# Side-chain replacements in a minibinder against UPF0102 protein F3N42_14335

The target is UPF0102 protein F3N42_14335 from Gammaproteobacteria.

Target sequence: MKPHPRGAEWEQRAEQYLRDRGLQTLERNFHCRLGELDLVMRDGEATVFVEVRYRHGDGHGGGLGSVTRAKRLKIVRAAGIFLSRRPRLATGPCRFDVVAITGEPRAPRFDWVRAAFDAY

Starting binder: MSLEEFKAIIRSILNDKEEFSIDEYIYYGFALSKALNNGEIKDEEEKKLAKKAIIKGQKIIIEMVEKEEQ

The predicted pose of the binder on its target:
Amino acid sequence: MKPHPRGAEWEQRAEQYLRDRGLQTLERNFHCRLGELDLVMRDGEATVFVEVRYRHGDGHGGGLGSVTRAKRLKIVRAAGIFLSRRPRLATGPCRFDVVAITGEPRAPRFDWVRAAFDAY
Amino acid sequence: MSLEEFKAIIRSILNDKEEFSIDEYIYYGFALSKALNNGEIKDEEEKKLAKKAIIKGQKIIIEMVEKEEQ
Repeated sequence: MKPHPRGAEWEQRAEQYLRDRGLQTLERNFHCRLGELDLVMRDGEATVFVEVRYRHGDGHGGGLGSVTRAKRLKIVRAAGIFLSRRPRLATGPCRFDVVAITGEPRAPRFDWVRAAFDAY
Repeated sequence: MSLEEFKAIIRSILNDKEEFSIDEYIYYGFALSKALNNGEIKDEEEKKLAKKAIIKGQKIIIEMVEKEEQ
């Protein structure tokens, strides 16, 4: 019997879910003083910053697609720092997505919210 | 943000006219990149300046982060 998945395992499942849908991984678990990024992906020419949210059980998915203002600020700051080290990406398109995961660990539901919020 | 505001910010960054905070450089970087990639900046010379401003802003962000790590 497997133990309950941790946050890192849900990030890996979200990553695979997105890779199956044509995105490519650029970075996992980017960390800086100003914030953190769960996943950084490529979707064609776009750089996609992905926040992964998980709620055990038969939760309502709508609330998980929403990110608080404070969390948005931290994500935007971390994305800015990430791009500062990759200036060729900084002039291209980017967006902020959420992958909300609900349900039981063995039968999760994925809700991919494209462009869940803007940087500004 | 209007096109004239974008132009002003581009020139402020390129000519070092203002000392922006790290948050402002990050914010303007995203705003300029969106304007560039959404076709809000149509003039080819202005697009080149926008790209230069984005890149310069990113270098300044790195310098500010490295200074804070001292």

All structures here are computed, and every change in binding is a prediction rather than a measurement.

## The hydrophobic pocket and its flanks

The first design, F30W, is predicted to bind far worse than the starting binder, which is the initial incumbent. Phe30, on the binder's second helix, sits in a pocket formed by the target's Val76, Ala79, Gly80, Leu83, Cys94, Phe96 and Ala119. With tryptophan there, no reliable bound arrangement emerges, suggesting that the larger indole ring does not fit.

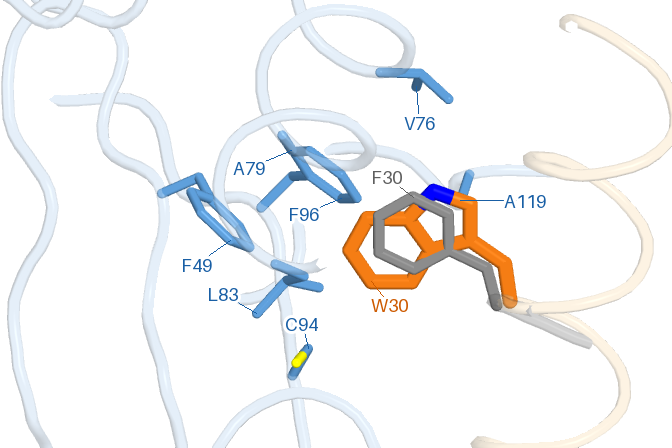
F30W beside the target's Val76, Leu83, Cys94 and Phe96, with the old side chain gray, the new one orange and target residues blue. Only one of the repeated predictions is pictured each time, with dashes for its possible hydrogen bonds; the description keeps to bonds found in a majority of the models.

Together, D23R, I26L and I54L are computed to be strongly unfavorable. In the incumbent, Asp23 forms a salt bridge with the target's Arg77, Ile26 rests against its Val76, Arg77 and Gly80, and Ile54 meets its Ala90 and Thr91. The new complex cannot be placed with confidence. Repulsion between two arginines is a plausible cause, although either leucine could contribute.

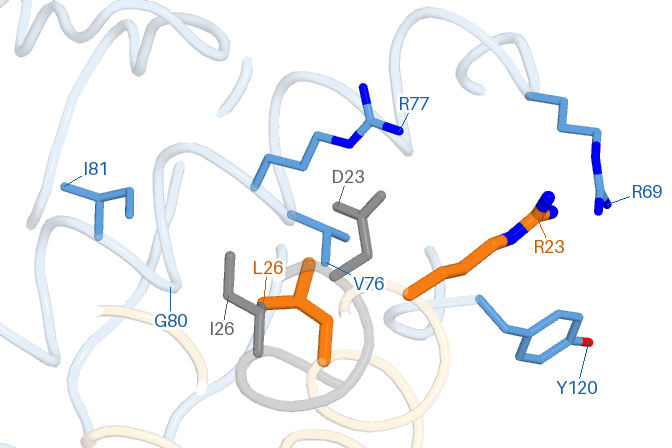
I26L and D23R near the target's Val76, Arg77 and Gly80.

The combination of F30A, K34L and K51R is predicted to impair binding severely, again leaving the complex poorly defined. Alanine would leave the pocket largely empty, while leucine cannot reproduce Lys34's salt bridge to the target's Asp118. The binder's Lys51 only grazes the target's Thr91, so its replacement seems the least likely cause.

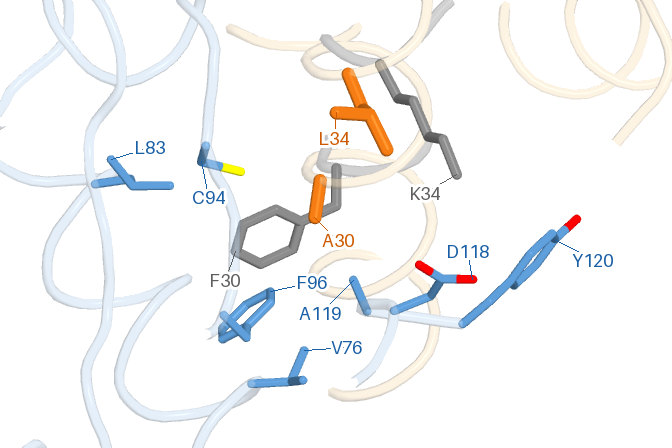
F30A and K34L with the target's Val76, Phe96, Asp118 and Tyr120.

For I22L, S33D and K34L, the predicted effect is strongly negative, and no dependable binding geometry is found. The binder's Ile22 is peripheral, but its Ser33 hydrogen-bonds to the target backbone at Ala90 and Gly92. Aspartate cannot ordinarily donate such bonds and may place charge near backbone carbonyls. Lys34's charge is also removed, so the cause remains uncertain.

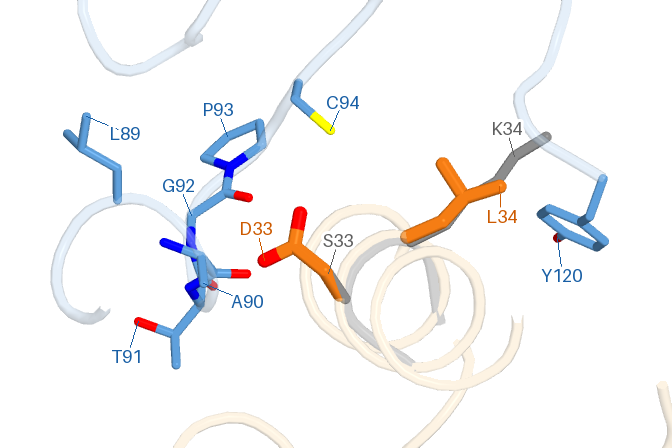
K34L and S33D, overlaid on the earlier design's pose, near the target's Ala90, Gly92 and Tyr120.

## The target's Ala90 loop and the binder's third helix

A design carrying D23N, S33G and K51Y is predicted to bind much worse. Neutral Asn23 keeps only a faint contact with the target's Arg77, and Gly33 makes no lasting contact at all. Tyr51 now leans on the target's Thr91, and new contacts elsewhere include a salt bridge from the binder's Glu68 to the target's Arg33. These gains apparently fail to offset the lost polar interactions, or perhaps glycine's tendency to loosen a helix.

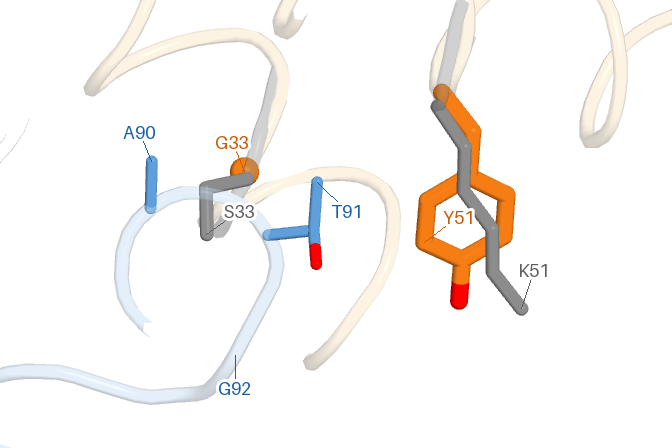
S33G and K51Y beside the target's Ala90, Thr91 and Gly92.

I54P, in the binder's third helix, is computed to be unfavorable. Proline retains isoleucine's contact with the target's Thr91 but loses Ala90, as does the binder's Ser33. Because proline lacks a backbone amide hydrogen, it may distort the helix where it supports the target loop.

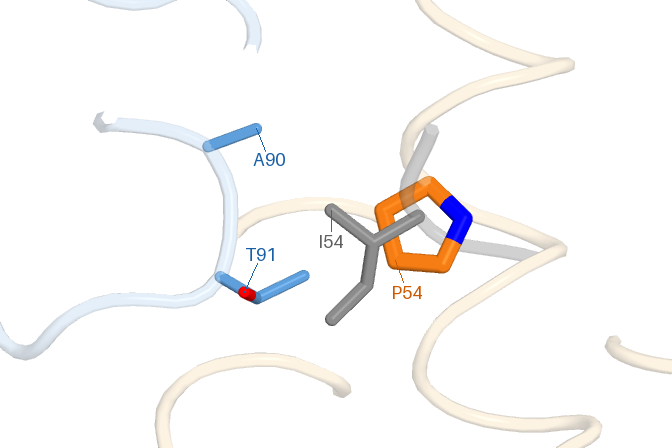
I54P opposite the target's Ala90 and Thr91.

The replacement Q58I is predicted to impair binding. The binder's Gln58 lies against the target's Ser84 and Ala90 and hydrogen-bonds to the Ser84 backbone. Isoleucine keeps both neighbors and adds Pro87, but cannot make that bond. Although other contacts appear, including the Glu68 salt bridge, a short branched side chain seems a poor substitute here.

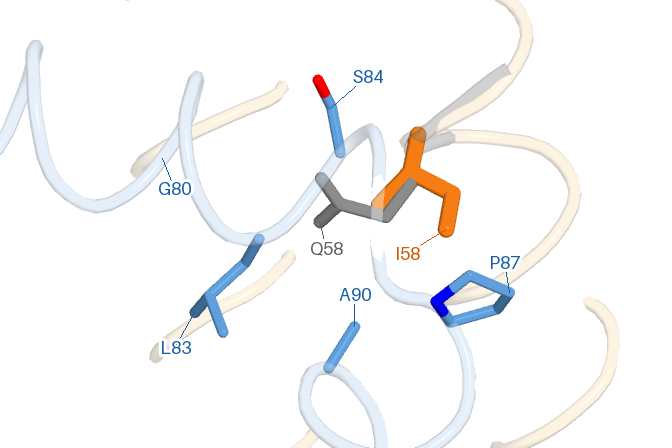
Q58I among the target's Leu83, Ser84, Pro87 and Ala90.

## Between the pocket and the loop

With F30R, S33A and K34Y, the predicted effect is markedly negative. Arg30 still touches the target's Leu83 and Ala119 and hydrogen-bonds to the Ala90 backbone, but abandons the rest of the pocket. Ala33 gives up serine's hydrogen bonds, while Tyr34 loses the bridge to the target's Asp118 and only brushes Tyr120. A charge at the nonpolar pocket is a likely liability, though this design does not isolate it.

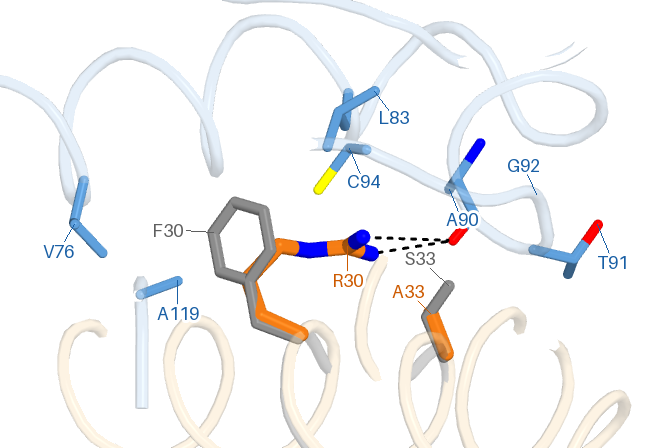
F30R and S33A with the target's Leu83, Ala90, Gly92 and Ala119.

L36V is computed to be roughly neutral, and the incumbent stays. The binder's Leu36 makes only glancing contact with the target's Thr91, and the shorter valine makes none that persists. This edge contact appears to contribute little.

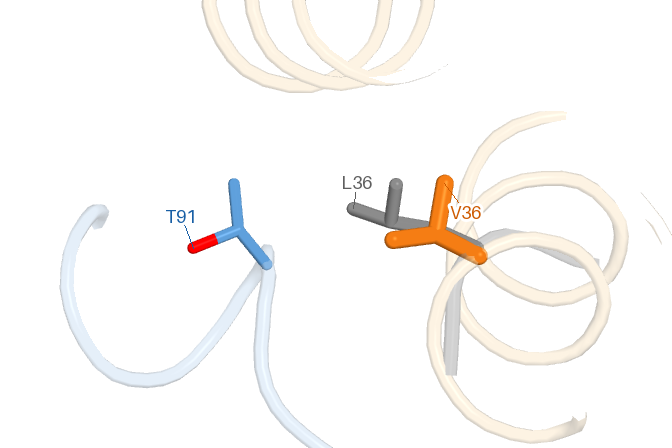
L36V near the target's Thr91.

The N37T design is predicted to bind worse. The binder's Asn37 hydrogen-bonds to the target backbone at Thr91 and Gly92 and lies against Gly92 and Pro93. Threonine preserves only the Pro93 contact. It is still polar, but its hydroxyl probably lacks the reach and geometry of the asparagine amide.

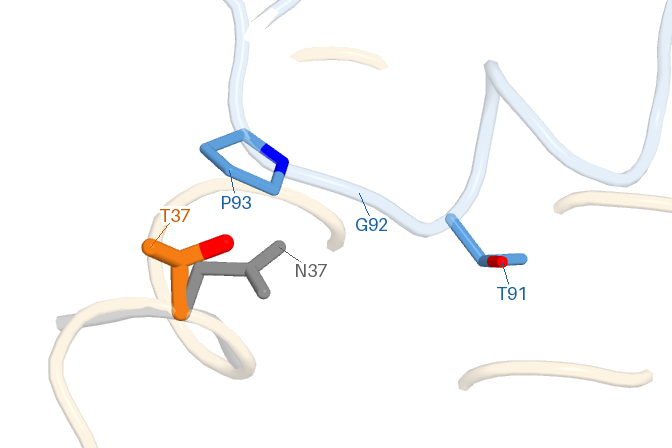
N37T alongside the target's Thr91, Gly92 and Pro93.

Combining S33A, K51A and I62V leaves predicted binding essentially unchanged, so the incumbent is retained. Ala33 loses the hydrogen bonds to the target's Ala90 and Gly92, Ala51 stays marginal to Thr91, and Val62 keeps the contact with Ser84. The binder also gains contacts with the target's Leu34, Pro87 and Arg33. Ser33's bonds therefore seem dispensable in this setting, although those gains could mask a cost.

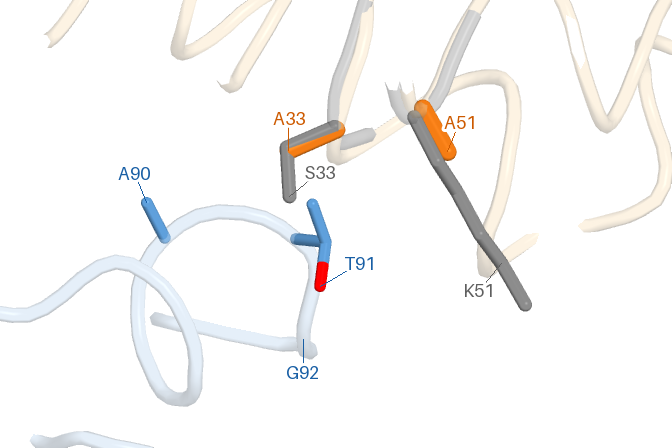
S33A and K51A near the target's Ala90, Thr91 and Gly92.

F30Y is computed to be unfavorable. Tyrosine remains in the pocket and hydrogen-bonds to the target backbone at Val76 and Gly80, but loses close packing with Ala79 and Leu83. The binder's Ile26 also parts from the target's Val76, and its Ala31 from Tyr120. Accommodating the hydroxyl seems to cost more than its bonds return.

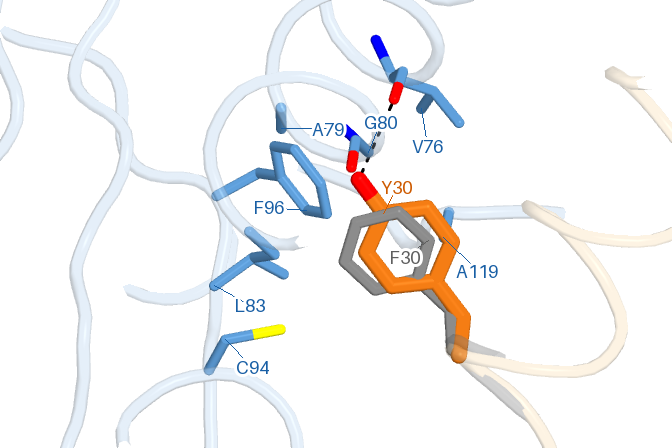
F30Y among the target's Val76, Gly80, Cys94 and Phe96.

I54W is predicted to impair binding greatly. Tryptophan contacts the target's Ala90 and Thr91 just as isoleucine does, and the binder's Val65 gains Ile81. However, Ser33 loses its hydrogen bonds to the loop and Ala31 leaves the target's Tyr120. The bulky ring may shift the binder's second helix out of place, which could matter more than any individual lost bond.

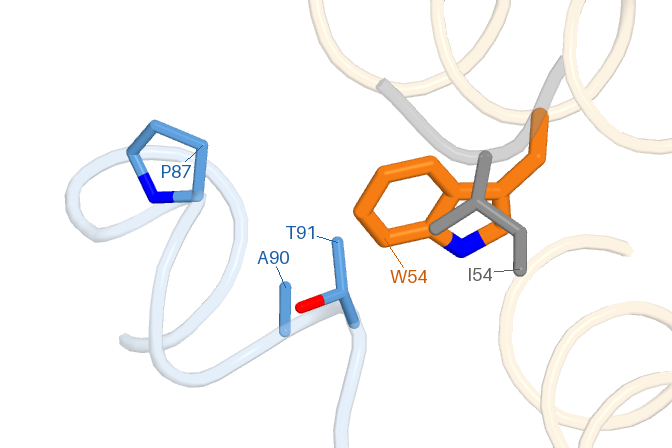
I54W beside the target's Pro87, Ala90 and Thr91.

## The Ser84 face and neighboring sites

The replacement I62M is predicted to improve binding, and this design becomes the incumbent. Methionine, on the binder's third helix, touches the target's Ser84 more lightly than isoleucine does, while the binder's Glu68 gains its bridge to the target's Arg33. That bridge also appears in designs that fare worse, so the contacts do not readily explain the gain.

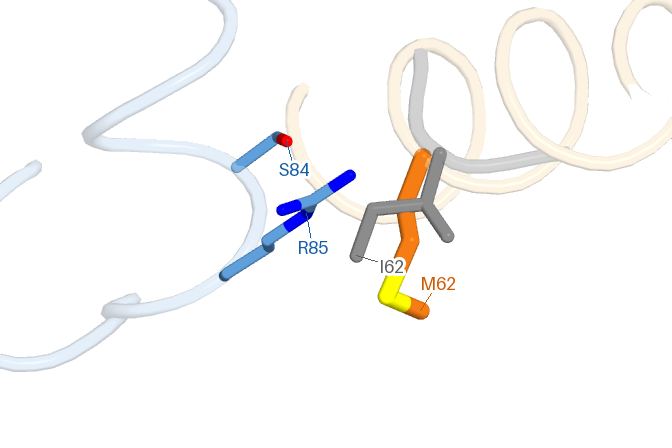
I62M near the target's Ser84 and Arg85.

Made on this new incumbent, F30M, Q58Y and M62F are together computed to be favorable, and all are carried forward. Met30 keeps the target's Val76, Ala79, Phe96 and Ala119 but relinquishes Gly80, Leu83 and Cys94. Tyr58 retains glutamine's contacts with Ser84 and Ala90 and extends to Gly80 and Leu83, while Phe62 lies against Ser84 and Arg85. The Glu68 bridge and Asn37's bond to the target's Gly92 disappear. Tyrosine may complement the slimmer methionine by covering surface it vacates, but no replacement can be credited alone.

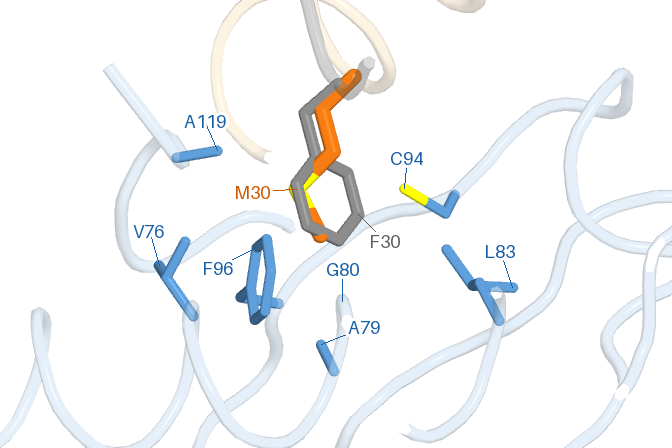
F30M among the target's Val76, Ala79, Phe96 and Ala119.

Adding A31H, I54M and E69D has a negative predicted effect, and the incumbent stands. His31 keeps alanine's contact with the target's Tyr120, and Asp69 turns a faint contact with Arg33 into a salt bridge. Met54, however, loses the target's Ala90, as does the binder's Ser33, and Met30 withdraws from Val76 and Phe96. A peripheral charge pair seems insufficient to repay looser central packing.

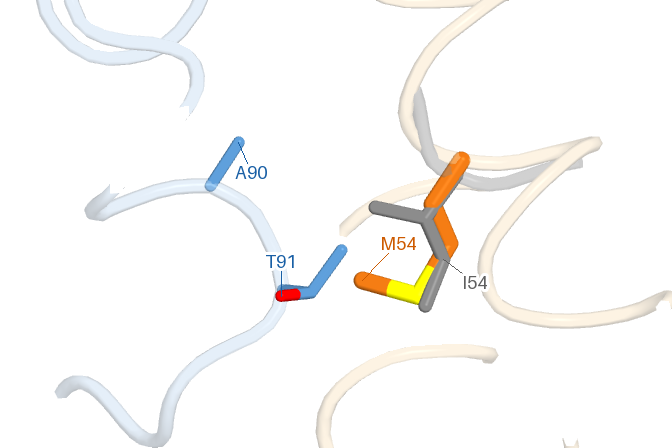
I54M opposite the target's Ala90 and Thr91.

## What the target wants from a binder

The best design differs from the start by F30M, Q58Y and I62F. It is predicted to bind better, and its interface is modelled with confidence.

Final binder: MSLEEFKAIIRSILNDKEEFSIDEYIYYGMALSKALNNGEIKDEEEKKLAKKAIIKGYKIIFEMVEKEEQ

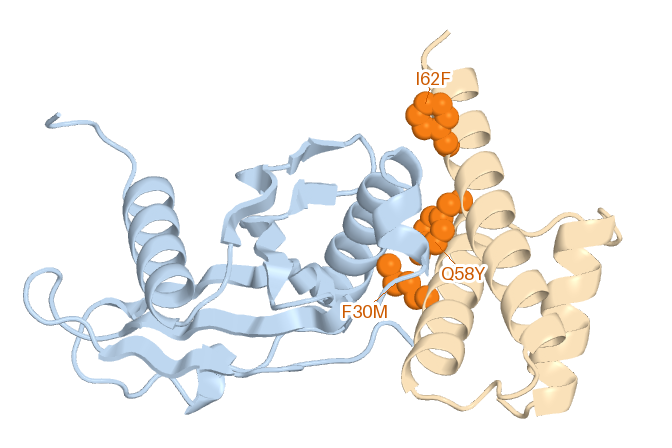
The whole final complex, with the target pale blue, the binder pale orange and the side chains that differ from the start as orange spheres.

The predictions favor a moderately sized nonpolar side chain at binder position 30, in the target's Val76 and Phe96 pocket: phenylalanine, or methionine accompanied by Tyr58 and Phe62. That aromatic pair covers the target helix from Gly80 to Arg85. Against the Ala90 to Pro93 loop, they favor isoleucine at binder position 54 and an asparagine amide at 37, with a small serine or alanine at 33.

On the flanks, the favored designs keep Asp23 opposite the target's Arg77, Ile26 beside it, and Tyr27, Ala31 and Lys34 against the target's Tyr120, although none of these is tested alone. Lys34's bridge to Asp118 is absent from the best design, and binder positions 36 and 51 appear tolerant of shorter side chains.

The predictions argue against tryptophan or tyrosine at position 30, proline or tryptophan at 54, threonine at 37 and isoleucine at 58. Less certainly, they discourage emptying or charging the pocket and removing the acid at 23. Throughout, they favor preserving the fit at the pocket and loop over adding salt bridges at the rim.